# Mutating a minibinder against a DUF3788 protein

The target is a DUF3788 domain-containing protein from Bacillota.

Target sequence: MICRENHAYPPSMAEISDYIHNPLWDTFCAYLEKNYRVKPALAFSKCSWEPGWNIRFQKGGRSLCTVYPRENTFAVMVVIGRKEKERFEAALPSFRPEIQQIYRDTQEGNGQKWLMIELENHDVLYEDVKRMLEIRASGKVRLSSAPE

Starting binder: MKIEILKEKEFEDVDSFDRKMEEAIKNMRPDFSLVPKIYEVIKEKYDFENPSKFAQSDDEKVYFFVESNGKYYLFIMNREDFDQ

Every structure and every change in binding described here is a computer prediction, not a measurement.

## 1. S52N

Binder residue S52, on the second strand, hydrogen-bonds to the backbone and side chain of target N110. What happens when it becomes asparagine?

Predicted affinity stays about the same, so the starting design remains the parent, the best design so far and the base for the next candidate. N52 rests against target N110 without either hydrogen bond, which suggests those bonds are dispensable.

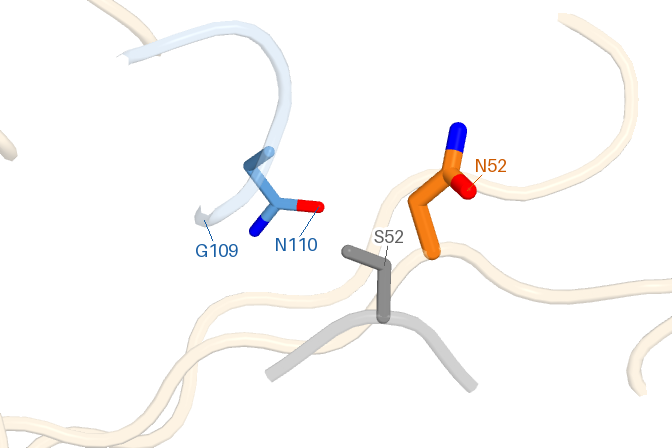
S52N beside target G109 and N110, with the old side chain gray, the new one orange and target residues blue. Each close-up shows one of several predicted models, with close polar atoms joined by dashes; the text goes by what most predictions agree on, which may be fewer bonds.

## 2. F17S, V66T and E67Y

The binder's F17, on the first helix, lies against target N110. On its third strand, V66 grazes that same residue and E67 forms a salt bridge with target R82. How do serine, threonine and tyrosine fare in their places?

Computed binding goes down sharply, and no reliable bound arrangement emerges. Losing the ring or the charge pair could be responsible, but the effects cannot be separated.

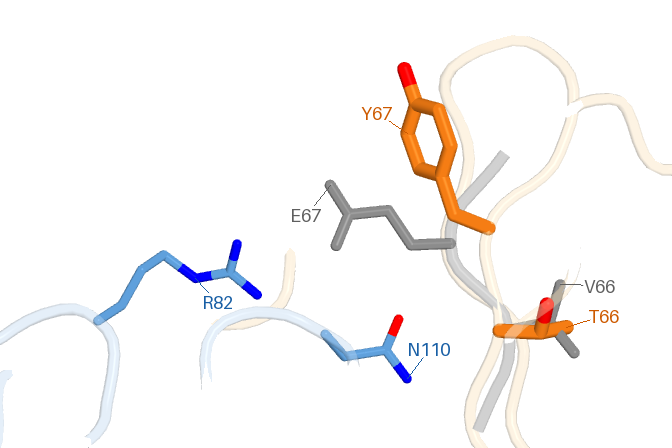
E67Y and V66T laid onto the parent's pose, near target R82 and N110.

## 3. F17Q, P30W and D31L

Binder F17 touches target N110. In a binder loop, P30 sits against target W49 and W114, while D31 hydrogen-bonds to target S48. What follows from replacing all three?

The candidate scores far below the parent, and its position on the target is uncertain. Proline fits neatly against aromatic rings, so a bulky tryptophan there is one possible cause.

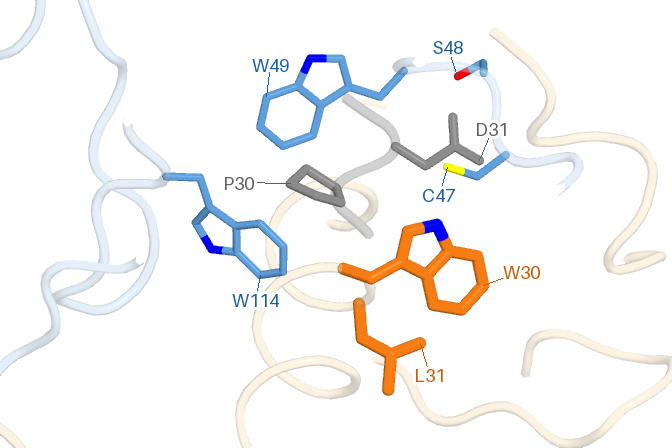
P30W and D31L overlaid on the parent's pose, with target S48, W49 and W114.

## 4. E22K, K26R and E67M

On the binder's first helix, E22 forms salt bridges with target R62 and R136, though it also lies near the target's acidic E84. Binder K26 touches target Q58 and G61, and binder E67 pairs with target R82. What does a more positive surface do?

It is predicted to destabilize the complex severely, leaving no dependable structure. Removing acids that face target arginines is a likely contributor.

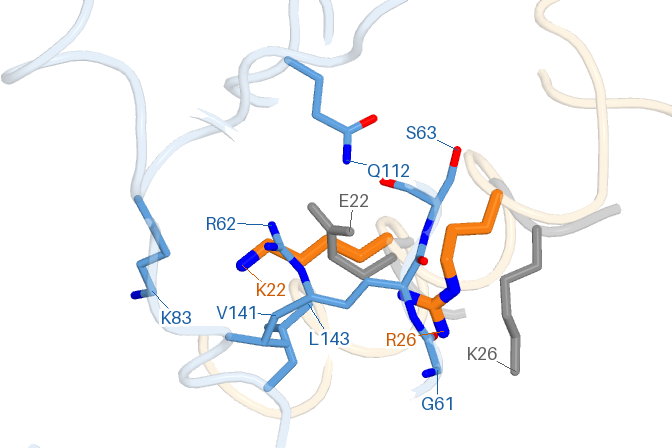
E22K and K26R placed on the parent's pose, near target G61, R62, S63 and K83.

## 5. I25G

Binder I25, also on the first helix, nestles against target V79 and W114. What if its side chain is removed?

Predicted affinity falls steeply, and the binder cannot be placed with confidence. Glycine probably leaves a gap at the interface, and its flexibility may also loosen the helix.

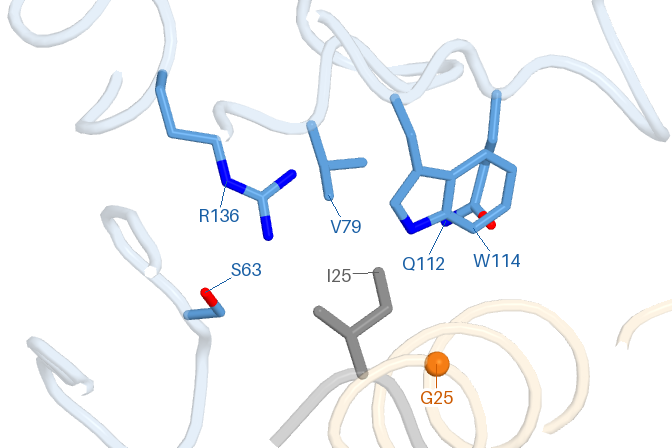
I25G with target V79, Q112, W114 and R136.

## 6. D15P

Early in the binder's first helix, D15 makes a salt bridge with target K83. How does proline compare?

Computed binding goes up, and D15P is carried forward into a new parent. P15 has no lasting contact with the target. Elsewhere, binder P30 and D59 gain hydrogen bonds to target W49 and S45 respectively, while binder V14 eases off target R82 and binder S52 loses its bonds to target N110. The benefit may be indirect, with a rigid proline adjusting how the binder sits.

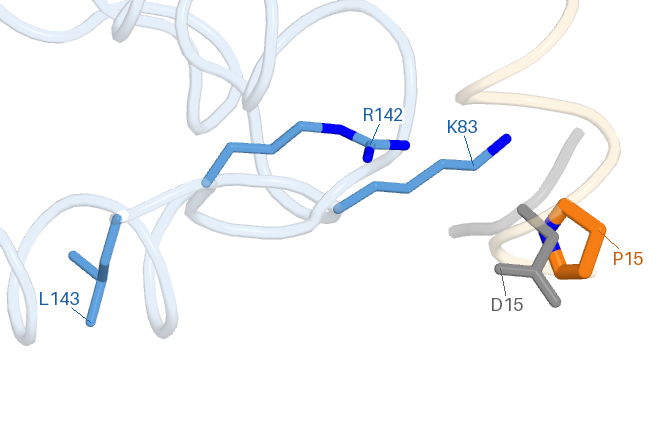
D15P near target K83, R142 and L143.

## 7. R29L

The binder's loop residue R29 hydrogen-bonds to target T66 and Y68 and touches target M77, but sits near the positive charge of target R56. What does an uncharged leucine do here?

The candidate is expected to be a weaker binder. L29 meets target S45, C47 and Y68 without hydrogen bonding, and binder P30 loses its backbone bond to target W49. Arginine's polar contacts seem to outweigh any repulsion.

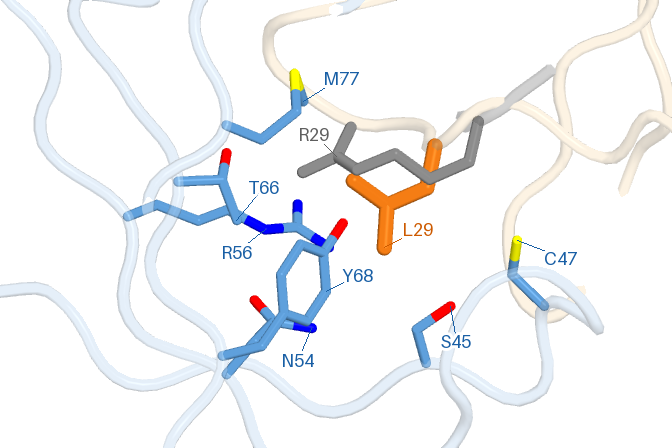
R29L among target C47, R56, T66, Y68 and M77.

## 8. I25L, Q56M and E80K

Binder I25 contacts target V79 and W114, and binder Q56, on the second strand, touches the same tryptophan. The binder's loop residue E80 has no regular partner on the target. How do these three mutations fare together?

Computed binding drops a long way, with no trustworthy bound structure. Altered packing around target W114 is a possible cause, though the charge reversal cannot be excluded.

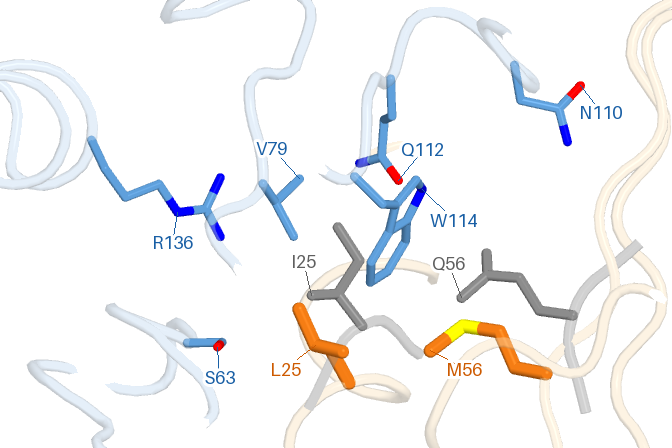
I25L and Q56M around target V79, Q112 and W114.

## 9. P30T and D58S

Binder P30 rests on target W49 and W114, with a backbone hydrogen bond to the former. In another binder loop, D58 brushes target C47. What comes of putting small hydroxyl-bearing residues at both sites?

The pair is predicted to destabilize the complex greatly, and the binding geometry is unresolved. The loop may depend on proline's rigidity and fit, although D58S could contribute too.

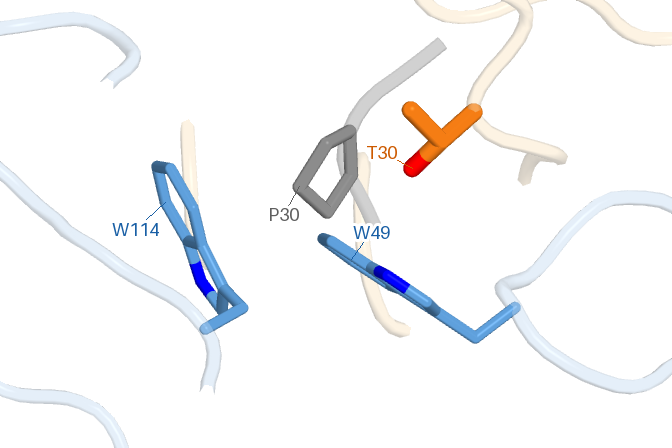
P30T beside target W49 and W114.

## 10. K9I, I25T and R29Q

On the binder's first strand, K9 makes no consistent target contact. Binder I25 touches target V79 and W114, and binder R29 bonds to target T66 and Y68. What is the effect of changing all three?

This candidate scores below the parent. Its placement is too uncertain to reveal new contacts, but the shorter side chains at positions 25 and 29 may fall short of their partners.

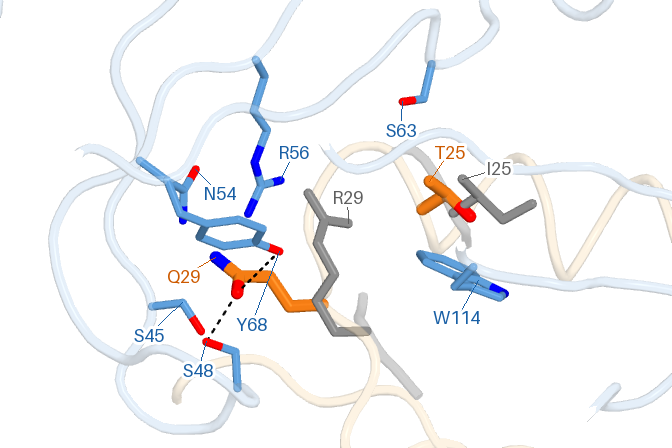
R29Q and I25T with target R56, S63, Y68 and W114.

## 11. M21Y and K26F

On the binder's first helix, M21 lies against target N110 and Q112. Binder K26 touches target Q58 and G61, and its backbone bonds to target R56 and Q58. How do aromatic rings fare at these sites?

Predicted affinity falls sharply, and no convincing complex forms in the model. One or both rigid rings may fit poorly where flexible chains had been.

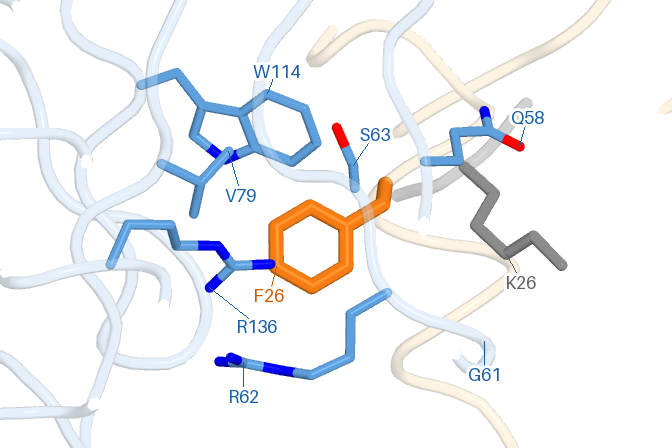
K26F superimposed on the parent's pose, with target Q58, G61, R62 and S63.

## 12. F32Q and E67Y

Binder F32, on the second helix, leans on target Q107, while binder E67 pairs with target R82. What happens with glutamine and tyrosine instead?

The result is expected to be a much weaker binder, with no clear docking position. Candidates 2 and 4 also give up this salt bridge and fare badly, which hints that it matters, but each carries other mutations.

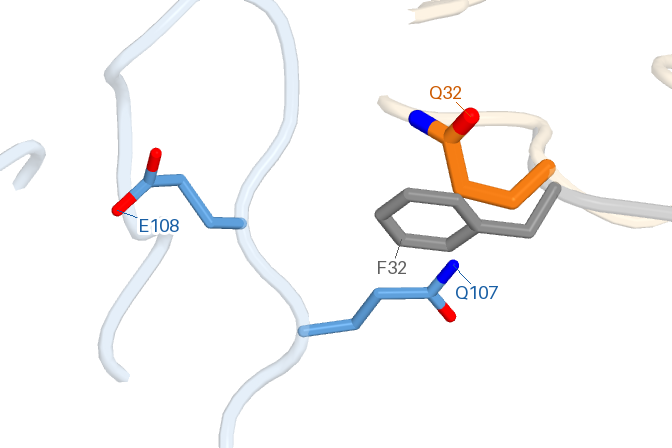
F32Q laid onto the parent's pose, beside target Q107 and E108.

## 13. F17Y and S52N

Binder F17 touches target N110, while binder S52 has no persistent target contact in this parent. What does adding a hydroxyl to the ring do, alongside asparagine at 52?

The pair is predicted to stabilize the complex, and both mutations join D15P in the parent. Y17 keeps the packing and adds a hydrogen bond to target N110. Binder M21 shifts from target Q112 to R82, and binder R29 picks up target W49. Since N52 has no steady partner and was neutral in candidate 1, tyrosine is the likelier source of the gain.

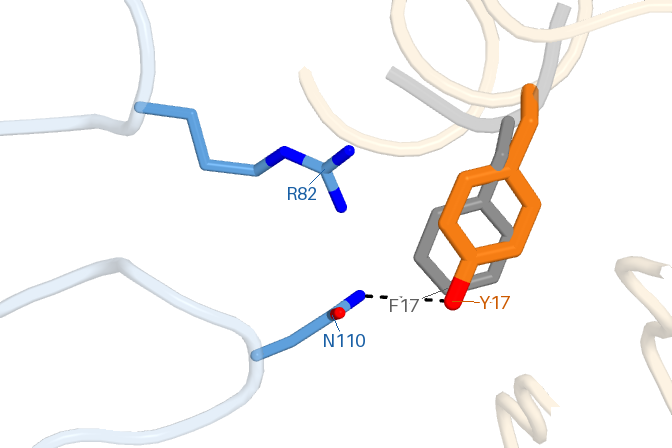
F17Y with target R82 and N110.

## 14. I25Q, K26L and Q56L

Binder I25 meets target V79 and W114, and binder Q56 also touches that tryptophan. Binder K26 lies against target Q58, with a backbone bond to target R56. What if position 25 turns polar and the other two turn hydrophobic?

Computed binding goes down. Q25 and L56 both touch target W114, and L26 spreads across target Q58, G61 and R62. However, Q25 does not pack against target V79, and binder F32 loses target E108 and G109. That lost packing may explain the decline.

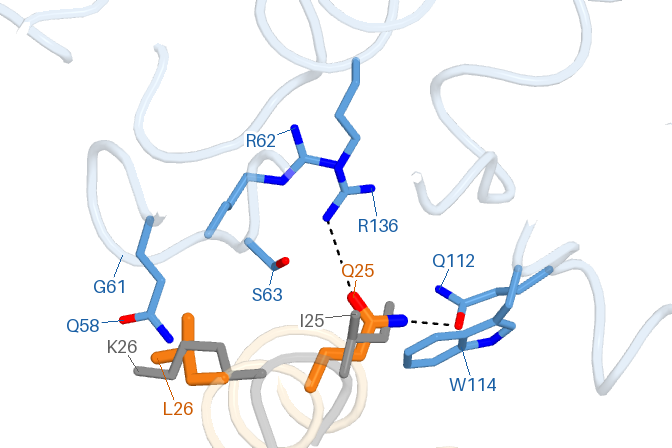
K26L and I25Q among target Q58, G61, R62 and W114.

## 15. Y17F and Q56L

Binder Y17 touches and hydrogen-bonds to target N110, and binder Q56 rests on target W114. What follows when both lose their polar groups?

Predicted affinity falls. Both new residues keep the packing, but the hydrogen bond disappears, as does the contact between binder M21 and target R82. This fits a useful role for the tyrosine hydroxyl, though Q56L may share the blame.

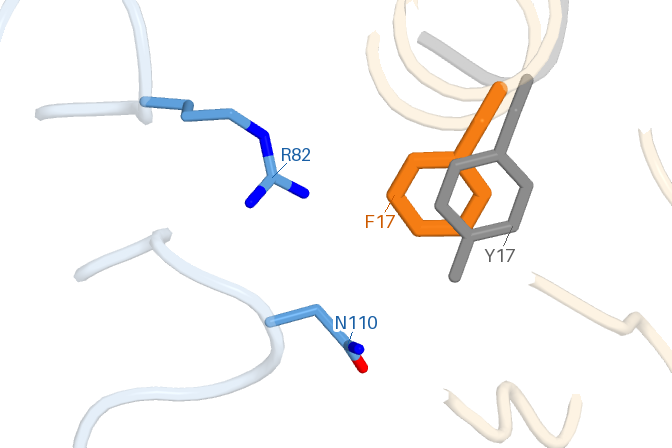
Y17F beside target R82 and N110.

## 16. K26L

Binder K26 contacts target Q58 and bonds through its backbone to target R56. How does leucine behave here on its own?

It scores far below the parent. L26 keeps both contacts and adds target S63, so its immediate surroundings do not explain the drop. Farther off, binder M21 loses target R82 and N110, and binder R29 loses its bond to target T66, suggesting that the binder settles differently.

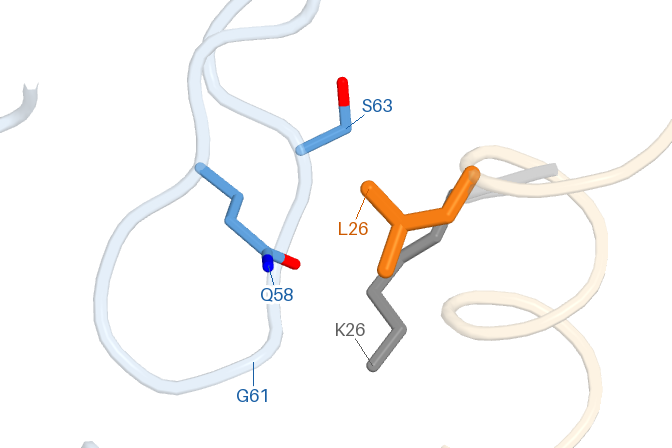
K26L with target Q58, G61 and S63.

## 17. F54H

On the binder's second strand, F54 covers target G109, N110 and W114. What does a smaller, more polar ring do?

The mutation is predicted to destabilize the complex. H54 keeps the same neighbors, but binder K26 and N27 lose hydrogen bonds to target R56, and binder M21 leaves target R82. A nonpolar ring probably suits this glycine and tryptophan surface better.

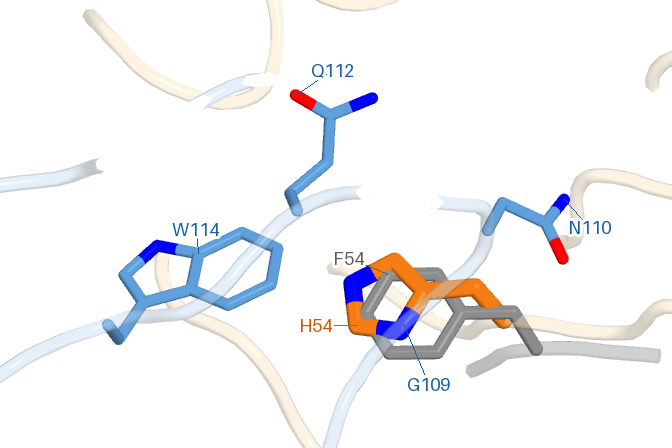
F54H against target G109, N110, Q112 and W114.

## 18. V14I and F54H

Binder V14, on the first helix, only skims target R82. What if it grows to isoleucine while histidine again replaces the binder's F54 against target G109, N110 and W114?

Computed binding goes down steeply. I14 still only skims the arginine and H54 keeps its neighbors, while the losses include the packing of binder Y17 on target N110. Comparison with candidate 17 suggests that V14I adds a penalty, which its own contacts do not explain.

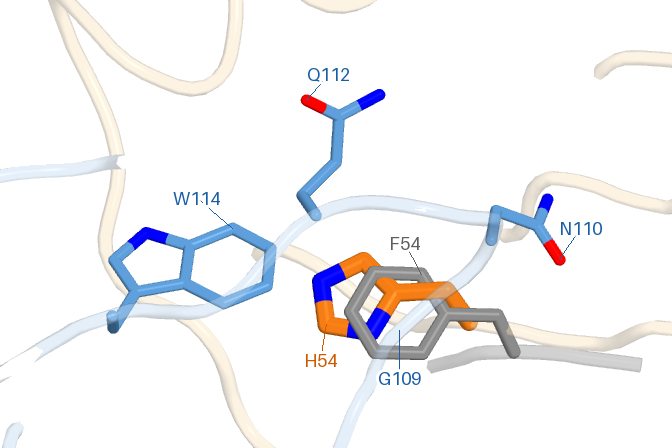
The F54H site of this candidate, with target G109, N110 and W114.

## 19. D18E, I25Q and K26L

Along the binder's first helix, D18 forms a salt bridge with target R82, I25 touches target V79 and W114, and K26 contacts target R56 and Q58. How do a longer acid, a glutamine and a leucine fare together?

Predicted affinity rises, and all three mutations are kept. E18 lies against target R82 without the salt bridge. Q25 touches target V79 and hydrogen-bonds to target Q112 and R136. L26 covers target Q58, G61, R62 and S63, and binder M21 regains target Q112.

Candidate 14 shares I25Q and K26L but lacks these glutamine hydrogen bonds. Adding D18E, retaining Q56, or both may let the helix sit where they can form. No single mutation can take the credit.

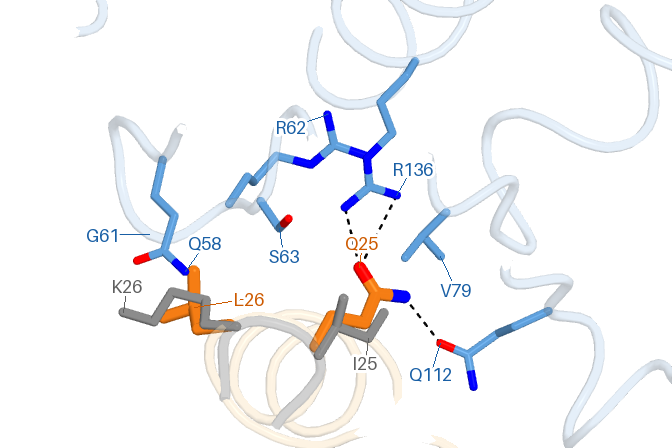
K26L and I25Q with target Q58, R62, V79, Q112 and R136.

## The resulting design

Candidate 19 is the best overall and scores far above the starting design, with a confidently predicted interface. It carries D15P, F17Y, D18E, I25Q, K26L and S52N.

Final binder: MKIEILKEKEFEDVPSYERKMEEAQLNMRPDFSLVPKIYEVIKEKYDFENPNKFAQSDDEKVYFFVESNGKYYLFIMNREDFDQ

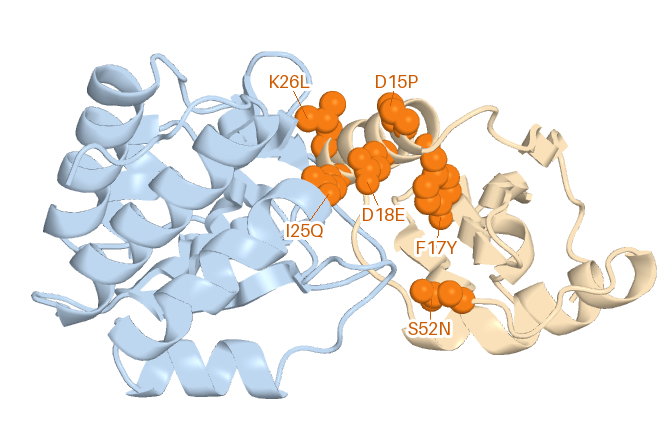
The whole final complex, with the target pale blue, the binder pale orange and side chains that differ from the start as orange spheres.

## What this target wants from a binder

The predictions favor an interface carried by the binder's first helix and the loop after it, supported by its strands. Around target W49, W114 and the stretch from Q107 to N110, they favor rings on the binder: proline at 30, phenylalanine at 32 and 54, and a hydrogen-bonding tyrosine at 17. A flexible methionine at 21 packs alongside. Of these positions, only 54 is tested alone.

The target's polar groups call for matching partners. Binder R29 reaches target T66 and Y68 and is preferred to leucine despite a nearby positive charge. Acids at binder positions 22 and 67 meet target R62, R136 and R82, although the evidence for them comes from combined mutations. Proline is favored at binder position 15, even at the cost of a salt bridge.

Binder positions 18, 25 and 26 are best considered together. Position 25 appears to need a side chain that reaches target V79, either isoleucine or a glutamine able to hydrogen-bond. Leucine at 26 is favored in the combination with E18 and Q25, yet strongly disfavored alone.

The predictions argue against glycine at binder position 25 and histidine at 54. More tentatively, they disfavor large aromatic residues at 21, 26 or 30, and removing the acids that face the target's arginines.